Interviewer: A histidine sits in the middle of this helical site, the residue that typically carries a phosphoryl group in HPt domains. The target is an HPt domain-containing protein from Cyanophyceae, possibly just one domain of it: MSQDQEWLVRLQFLEEAQEYLSTMESELLGLSSKGVTQEGYNSILRAAHSIKGGSALMGFAELSQVAHRLEDFFKVLRAGSSS

The binder is a nanobody, numbered sequentially along its chain, and it starts as: QVQLVESGGGSVQAGGSLRLSCAASGNTSSLKAFGWFRQAPGKEREGVAALFTSDGSTYYADSVKGRFTVSLDNAKNTVYLQMNSLKPEDTALYYCAAAELVNRLLSLDPLVYQYWGQGTQVTVSA

Here is the predicted structure of the unmutated complex.
Amino acid sequence: MSQDQEWLVRLQFLEEAQEYLSTMESELLGLSSKGVTQEGYNSILRAAHSIKGGSALMGFAELSQVAHRLEDFFKVLRAGSSS
Amino acid sequence: QVQLVESGGGSVQAGGSLRLSCAASGNTSSLKAFGWFRQAPGKEREGVAALFTSDGSTYYADSVKGRFTVSLDNAKNTVYLQMNSLKPEDTALYYCAAAELVNRLLSLDPLVYQYWGQGTQVTVSA
Repeated sequence: MSQDQEWLVRLQFLEEAQEYLSTMESELLGLSSKGVTQEGYNSILRAAHSIKGGSALMGFAELSQVAHRLEDFFKVLRAGSSS
Repeated sequence: QVQLVESGGGSVQAGGSLRLSCAASGNTSSLKAFGWFRQAPGKEREGVAALFTSDGSTYYADSVKGRFTVSLDNAKNTVYLQMNSLKPEDTALYYCAAAELVNRLLSLDPLVYQYWGQGTQVTVSA
């Protein structure tokens, strides 16, 4: 893969990551009025998983570590909300 | 808001062919990717094929490359999986999946897909 092609793949990933973060923000903004449903937690976890995996593959180690911690955090919250 | 309904599964002898269909309904204009997944008894669900709606690009598991083809009919909002040269190890419950946002690098990862069908059984006898 040429250096220009590597750059384009990284740019596409960063755009996708911004959309994942927007999804997480949207779910969290509804928290005070309606709480987070199981589907909301699943949406957040898909976003975190995607950022973690894509960041690791693209060599964004710090972003991947942050996403991993967010994923772990929301897994706990989802488990606690089922009671 | 998106429903996916698979059809076309069945039993076939090794070496045969089947074509699976996945009809998408609801708010389908937002979908960026479709995927086919399968789960054999005692195994985890695995990615088989994926297609991106923006450019029609496709991705395949190594185990099916050259034998399976994923395609999309935009007019019908229907995704197909053409399965040729079927083997007994292709026996599984096949699922259609879709997502409004998917990382291309994880296109065969079931954890990034948002919508799922009920599955259609494919059985390949020796």

How do they meet?

Designer: Mainly through the binder's CDR3. Its D109 hydrogen-bonds to that histidine, target H49, and its L111 rests against the same residue. Binder L101, N103, L105, L106 and Q114 cover the surrounding helices. All structures and outcomes here are model predictions, untested by experiment.

Interviewer: What does L106→F do in CDR3?

Designer: The mutant is less likely to bind, by the model. Binder L106 lies against target S50 and G53, whose small size lets it come close to the helix. With phenylalanine, no reliable complex emerges, perhaps because the rigid ring fits poorly there.

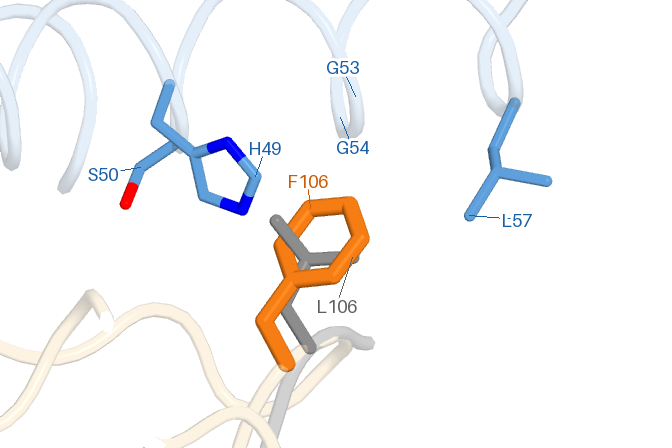
L106→F near target H49, S50, G53, G54 and L57, with the old side chain gray, the new one orange and target residues blue. In every panel, a dashed line is a polar contact in that particular model; only those that persist from model to model count as bonds in the text.

Interviewer: And D109→H, in the same loop?

Designer: That is computed to be unfavorable. The aspartate hydrogen-bonds to target H49, and the mutant has no dependable placement. Histidine can form hydrogen bonds too, but its shape and lack of negative charge may make it a poor substitute.

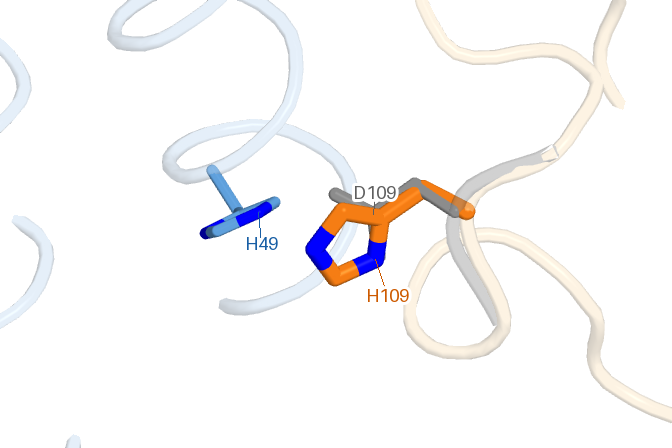
D109→H beside target H49.

Interviewer: What about N103→S?

Designer: The modelled interaction gets stronger. The asparagine leans on target F13 and has a backbone hydrogen bond to Y20. Serine keeps that bond, lies against Y20 and hydrogen-bonds to target E16, while binder L105 trades target L57 for F13. A smaller polar residue seems to let the loop settle differently. This becomes the working design.

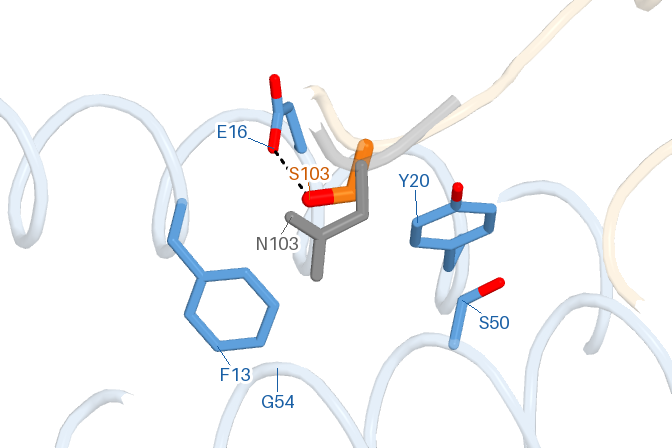
N103→S among target F13, E16, Y20, S50 and G54.

Interviewer: How does L106→F fare with that serine present?

Designer: It is expected to be a much weaker binder. Leucine still sits on target S50 and G53, and phenylalanine again leaves the complex uncertain. The change at 103 apparently does nothing to accommodate a ring here.

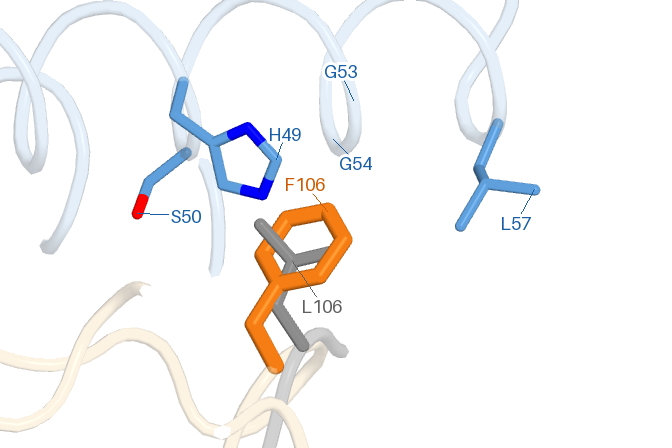
L106→F with target H49, S50, G53, G54 and L57.

Interviewer: What happens with L111→Q?

Designer: The modelled interaction is essentially unchanged. Glutamine keeps leucine's contact with target H49 and adds a hydrogen bond to it. That bond may only repay the cost of taking the amide out of water. The working design keeps leucine.

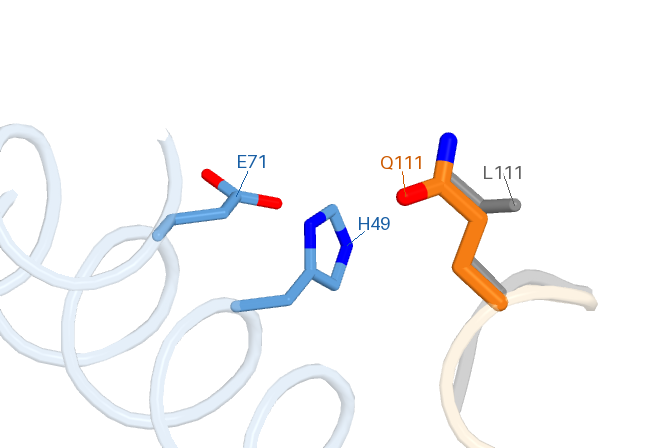
L111→Q near target H49 and E71.

Interviewer: And its neighbor, V112→W?

Designer: By the model, this mutant is far less likely to bind. Valine only grazes target R46, H49 and S50, and with tryptophan the nanobody finds no convincing position. Light contact need not mean spare room, and the large indole probably crowds the loop or the helix.

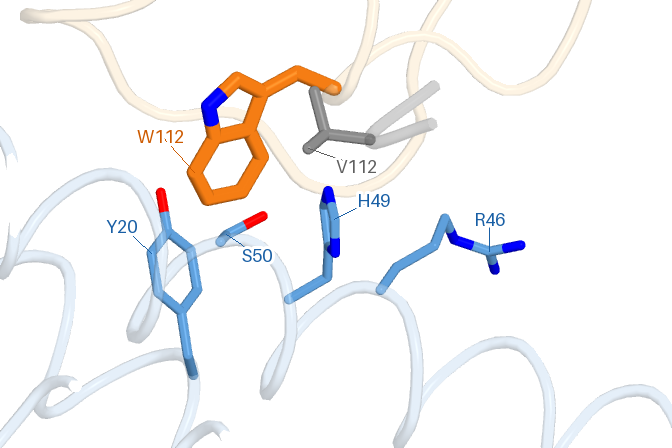
V112→W near target Y20, R46, H49 and S50.

Interviewer: Where does L105→Q lead?

Designer: To a weaker modelled interaction. Leucine nestles against target F13 and M58, while glutamine touches V9 and M58. Binder R104 also gains contact with target Q12 but loses its backbone hydrogen bond to E16. A polar amide likely suits this greasy patch less well, so leucine stays.

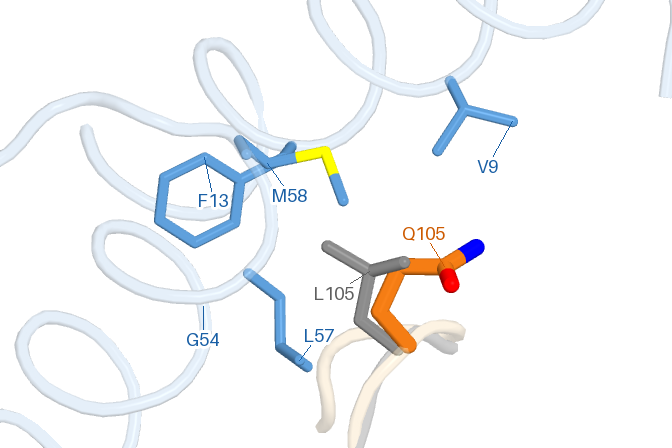
L105→Q among target V9, F13, G54, L57 and M58.

Interviewer: What about Q114→I, toward the end of CDR3?

Designer: It is computed to be strongly unfavorable. Glutamine lies along target R46, and the isoleucine mutant cannot be placed with any certainty. A flexible polar side chain is plausibly a better neighbor for arginine than a branched hydrocarbon.

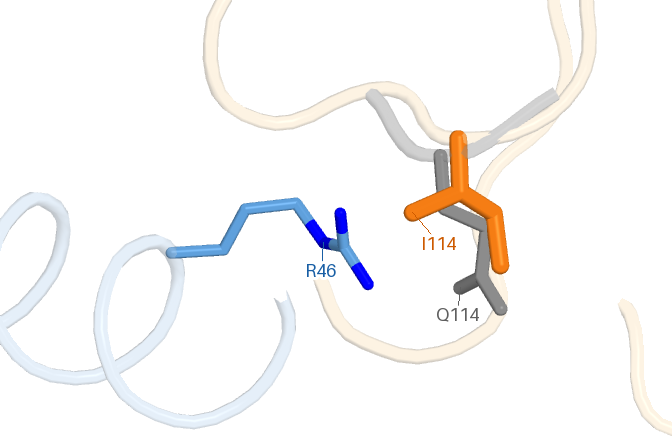
Q114→I beside target R46.

Interviewer: How about V112→T?

Designer: This mutant is expected to be a stronger binder, and it becomes the working design. Threonine brushes target R46, H49 and S50 just as valine does, so the contacts don't explain the gain. A hydroxyl on a side chain of the same size may simply suit these polar surroundings.

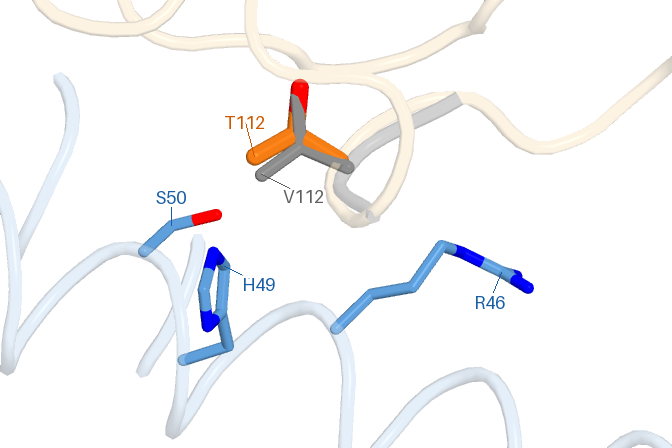
V112→T near target R46, H49 and S50.

Interviewer: What does S103→K do?

Designer: The modelled interaction gets much weaker. Serine hydrogen-bonds to target E16 and, through its backbone, to Y20, whereas lysine yields no trustworthy arrangement. A positive charge near glutamates looks attractive, but the long side chain may not fit.

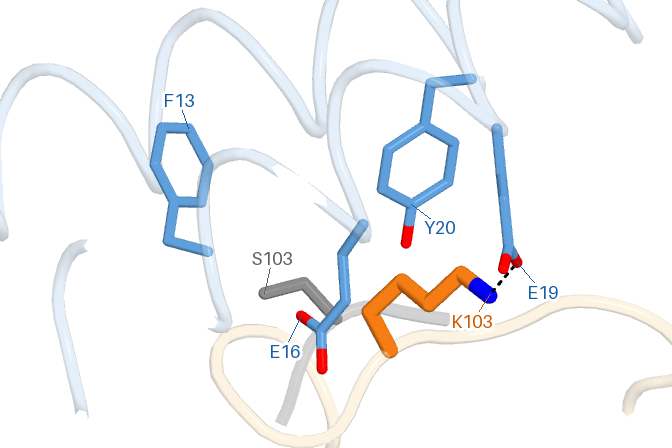
S103→K among target F13, E16, E19 and Y20.

Interviewer: And L106→Y?

Designer: The model makes it far less likely to bind. Leucine's seat on target S50 and G53 gives way to an unresolved complex, as with phenylalanine. The shared feature is the aromatic ring, which suggests a problem of size and shape.

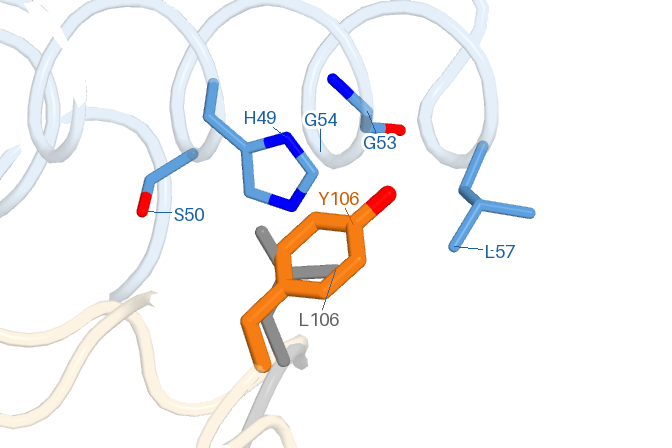
L106→Y near target H49, S50, G53, G54 and L57.

Interviewer: In CDR1, what comes of K32→R?

Designer: It is computed to be favorable, and the working design takes it on. Both residues form a salt bridge with target E19, so the partner is the same. Arginine's flat guanidinium group may meet the carboxylate with better geometry, though that is an inference.

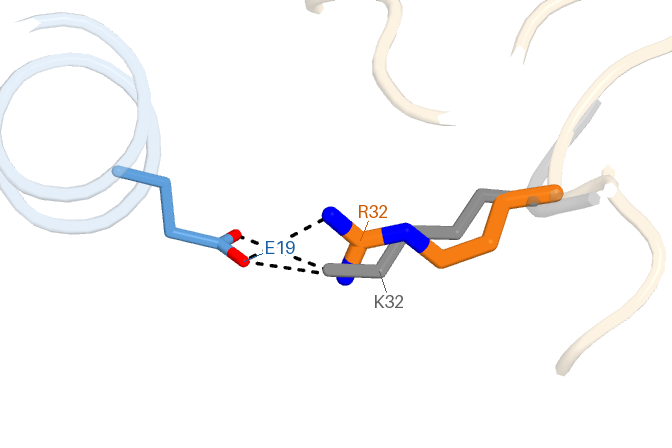
K32→R beside target E19.

Interviewer: How does L105→Q behave on this background?

Designer: It is again expected to be a weaker binder. Leucine now touches target F13, G54 and M58, and glutamine holds on to M58 alone. Both glutamine mutants lose F13, which points to the value of nonpolar contact with that ring.

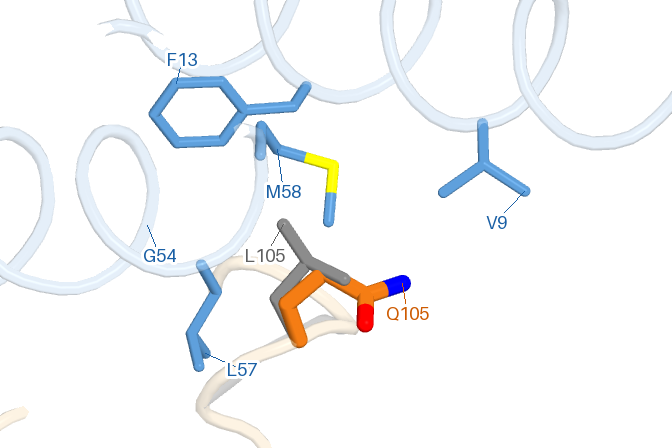
L105→Q with target V9, F13, G54, L57 and M58.

Interviewer: What about T112→G?

Designer: That mutation is computed to be unfavorable. Threonine skims target R46, H49 and S50, but glycine reaches only R46. Binder D109 also stops packing against H49. Given the valine and tryptophan results, a compact side chain here probably supports the loop without crowding it.

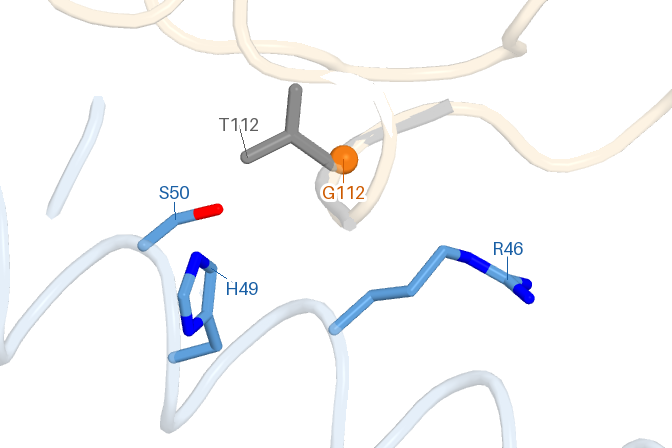
T112→G near target R46, H49 and S50.

Interviewer: And S103→G?

Designer: The modelled interaction weakens. Glycine keeps the backbone hydrogen bond to target Y20 but loses serine's bond to E16, and a new contact between binder L101 and target T23 does not compensate. Smallness alone seems insufficient, and glycine may also loosen the loop. Serine stays.

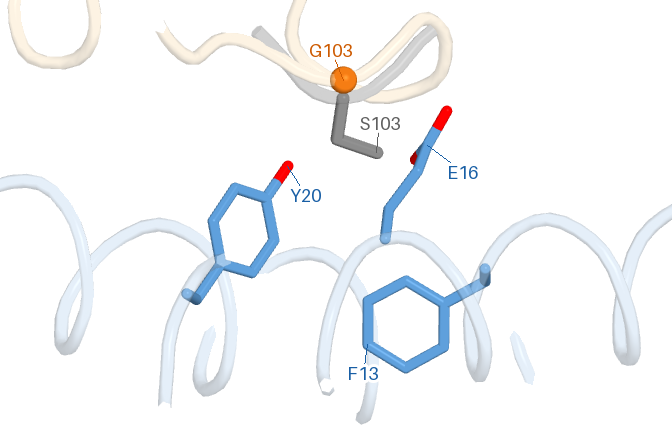
S103→G among target F13, E16 and Y20.

Interviewer: What does V102→P do?

Designer: This mutant is more likely to bind, by the model, and becomes the working design. Valine makes only faint contact with target E16 and Y20. Proline forms a backbone hydrogen bond to Y20, and binder L101 gains contact with target T23, although S103 loses its bonds to E16 and Y20. Proline may stiffen the loop in a useful shape, enough to outweigh those losses.

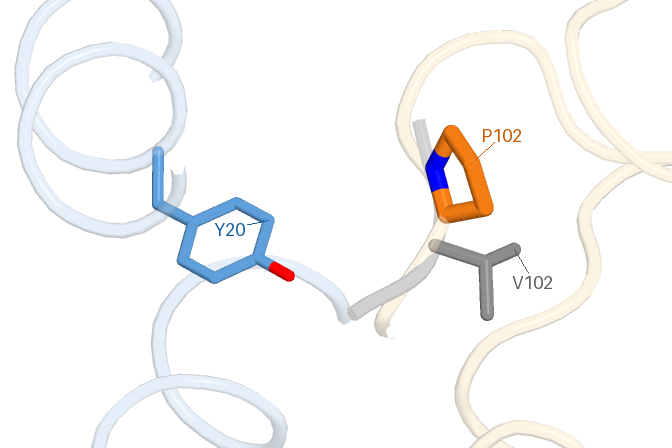
V102→P beside target Y20.

Interviewer: And Y113→D in CDR3?

Designer: It is expected to be a far weaker binder. Tyrosine has only glancing contact with target R46, yet aspartate leaves no credible complex, despite offering an opposite charge. So slight a contact hardly explains this. The ring may help support the nanobody's own loop.

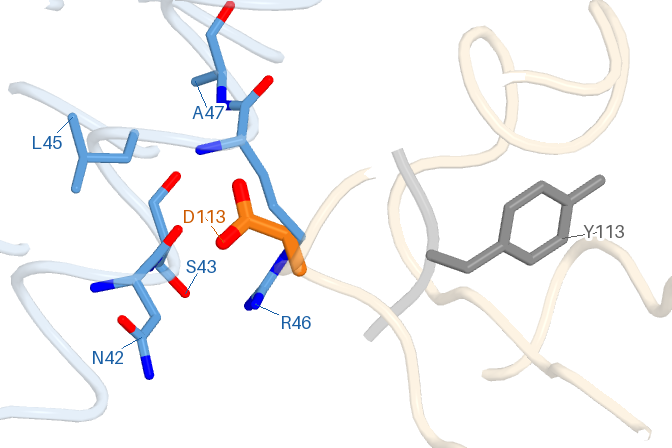
Y113→D laid onto the earlier design's pose, near target N42, S43, L45, R46 and A47.

Interviewer: Which design comes out best overall?

Designer: The one carrying K32→R/V102→P/N103→S/V112→T. It is expected to be a much stronger binder than the start, and its interface is modelled with confidence. Its sequence is: QVQLVESGGGSVQAGGSLRLSCAASGNTSSLRAFGWFRQAPGKEREGVAALFTSDGSTYYADSVKGRFTVSLDNAKNTVYLQMNSLKPEDTALYYCAAAELPSRLLSLDPLTYQYWGQGTQVTVSA

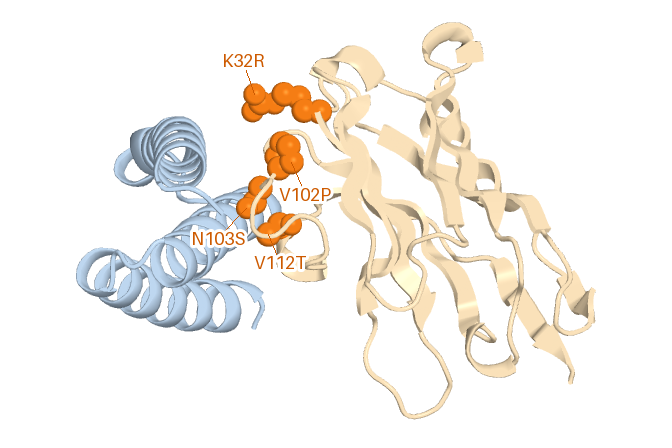
The whole final complex, with the target pale blue, the binder pale orange and side chains that differ from the start as orange spheres.

Interviewer: So what does this target want from a binder?

Designer: The predictions favor leucines on the nonpolar and shallow parts of the site: binder L105 on target F13, G54 and M58, and L106 on S50 and G53. Binder L101 covers target E19, Y20 and T23, though no substitution probes it. Around these, they favor arginine at 32 for target E19, aspartate at 109 for H49, and glutamine at 114 along R46. Position 111, also against H49, accepts leucine or glutamine.

The loop's shape appears to matter as well. The model prefers proline at 102, whose backbone bonds to target Y20, with binder R104 touching Q12 and bonding through its backbone to E16. It also prefers small hydroxyl residues at 103 and 112, and tyrosine kept at 113. It disfavors aromatic rings at 106, tryptophan at 112, glycine at 103 or 112, glutamine at 105, histidine at 109 and isoleucine at 114. Charges that merely look complementary, such as lysine at 103 or aspartate at 113, are also predicted to weaken binding.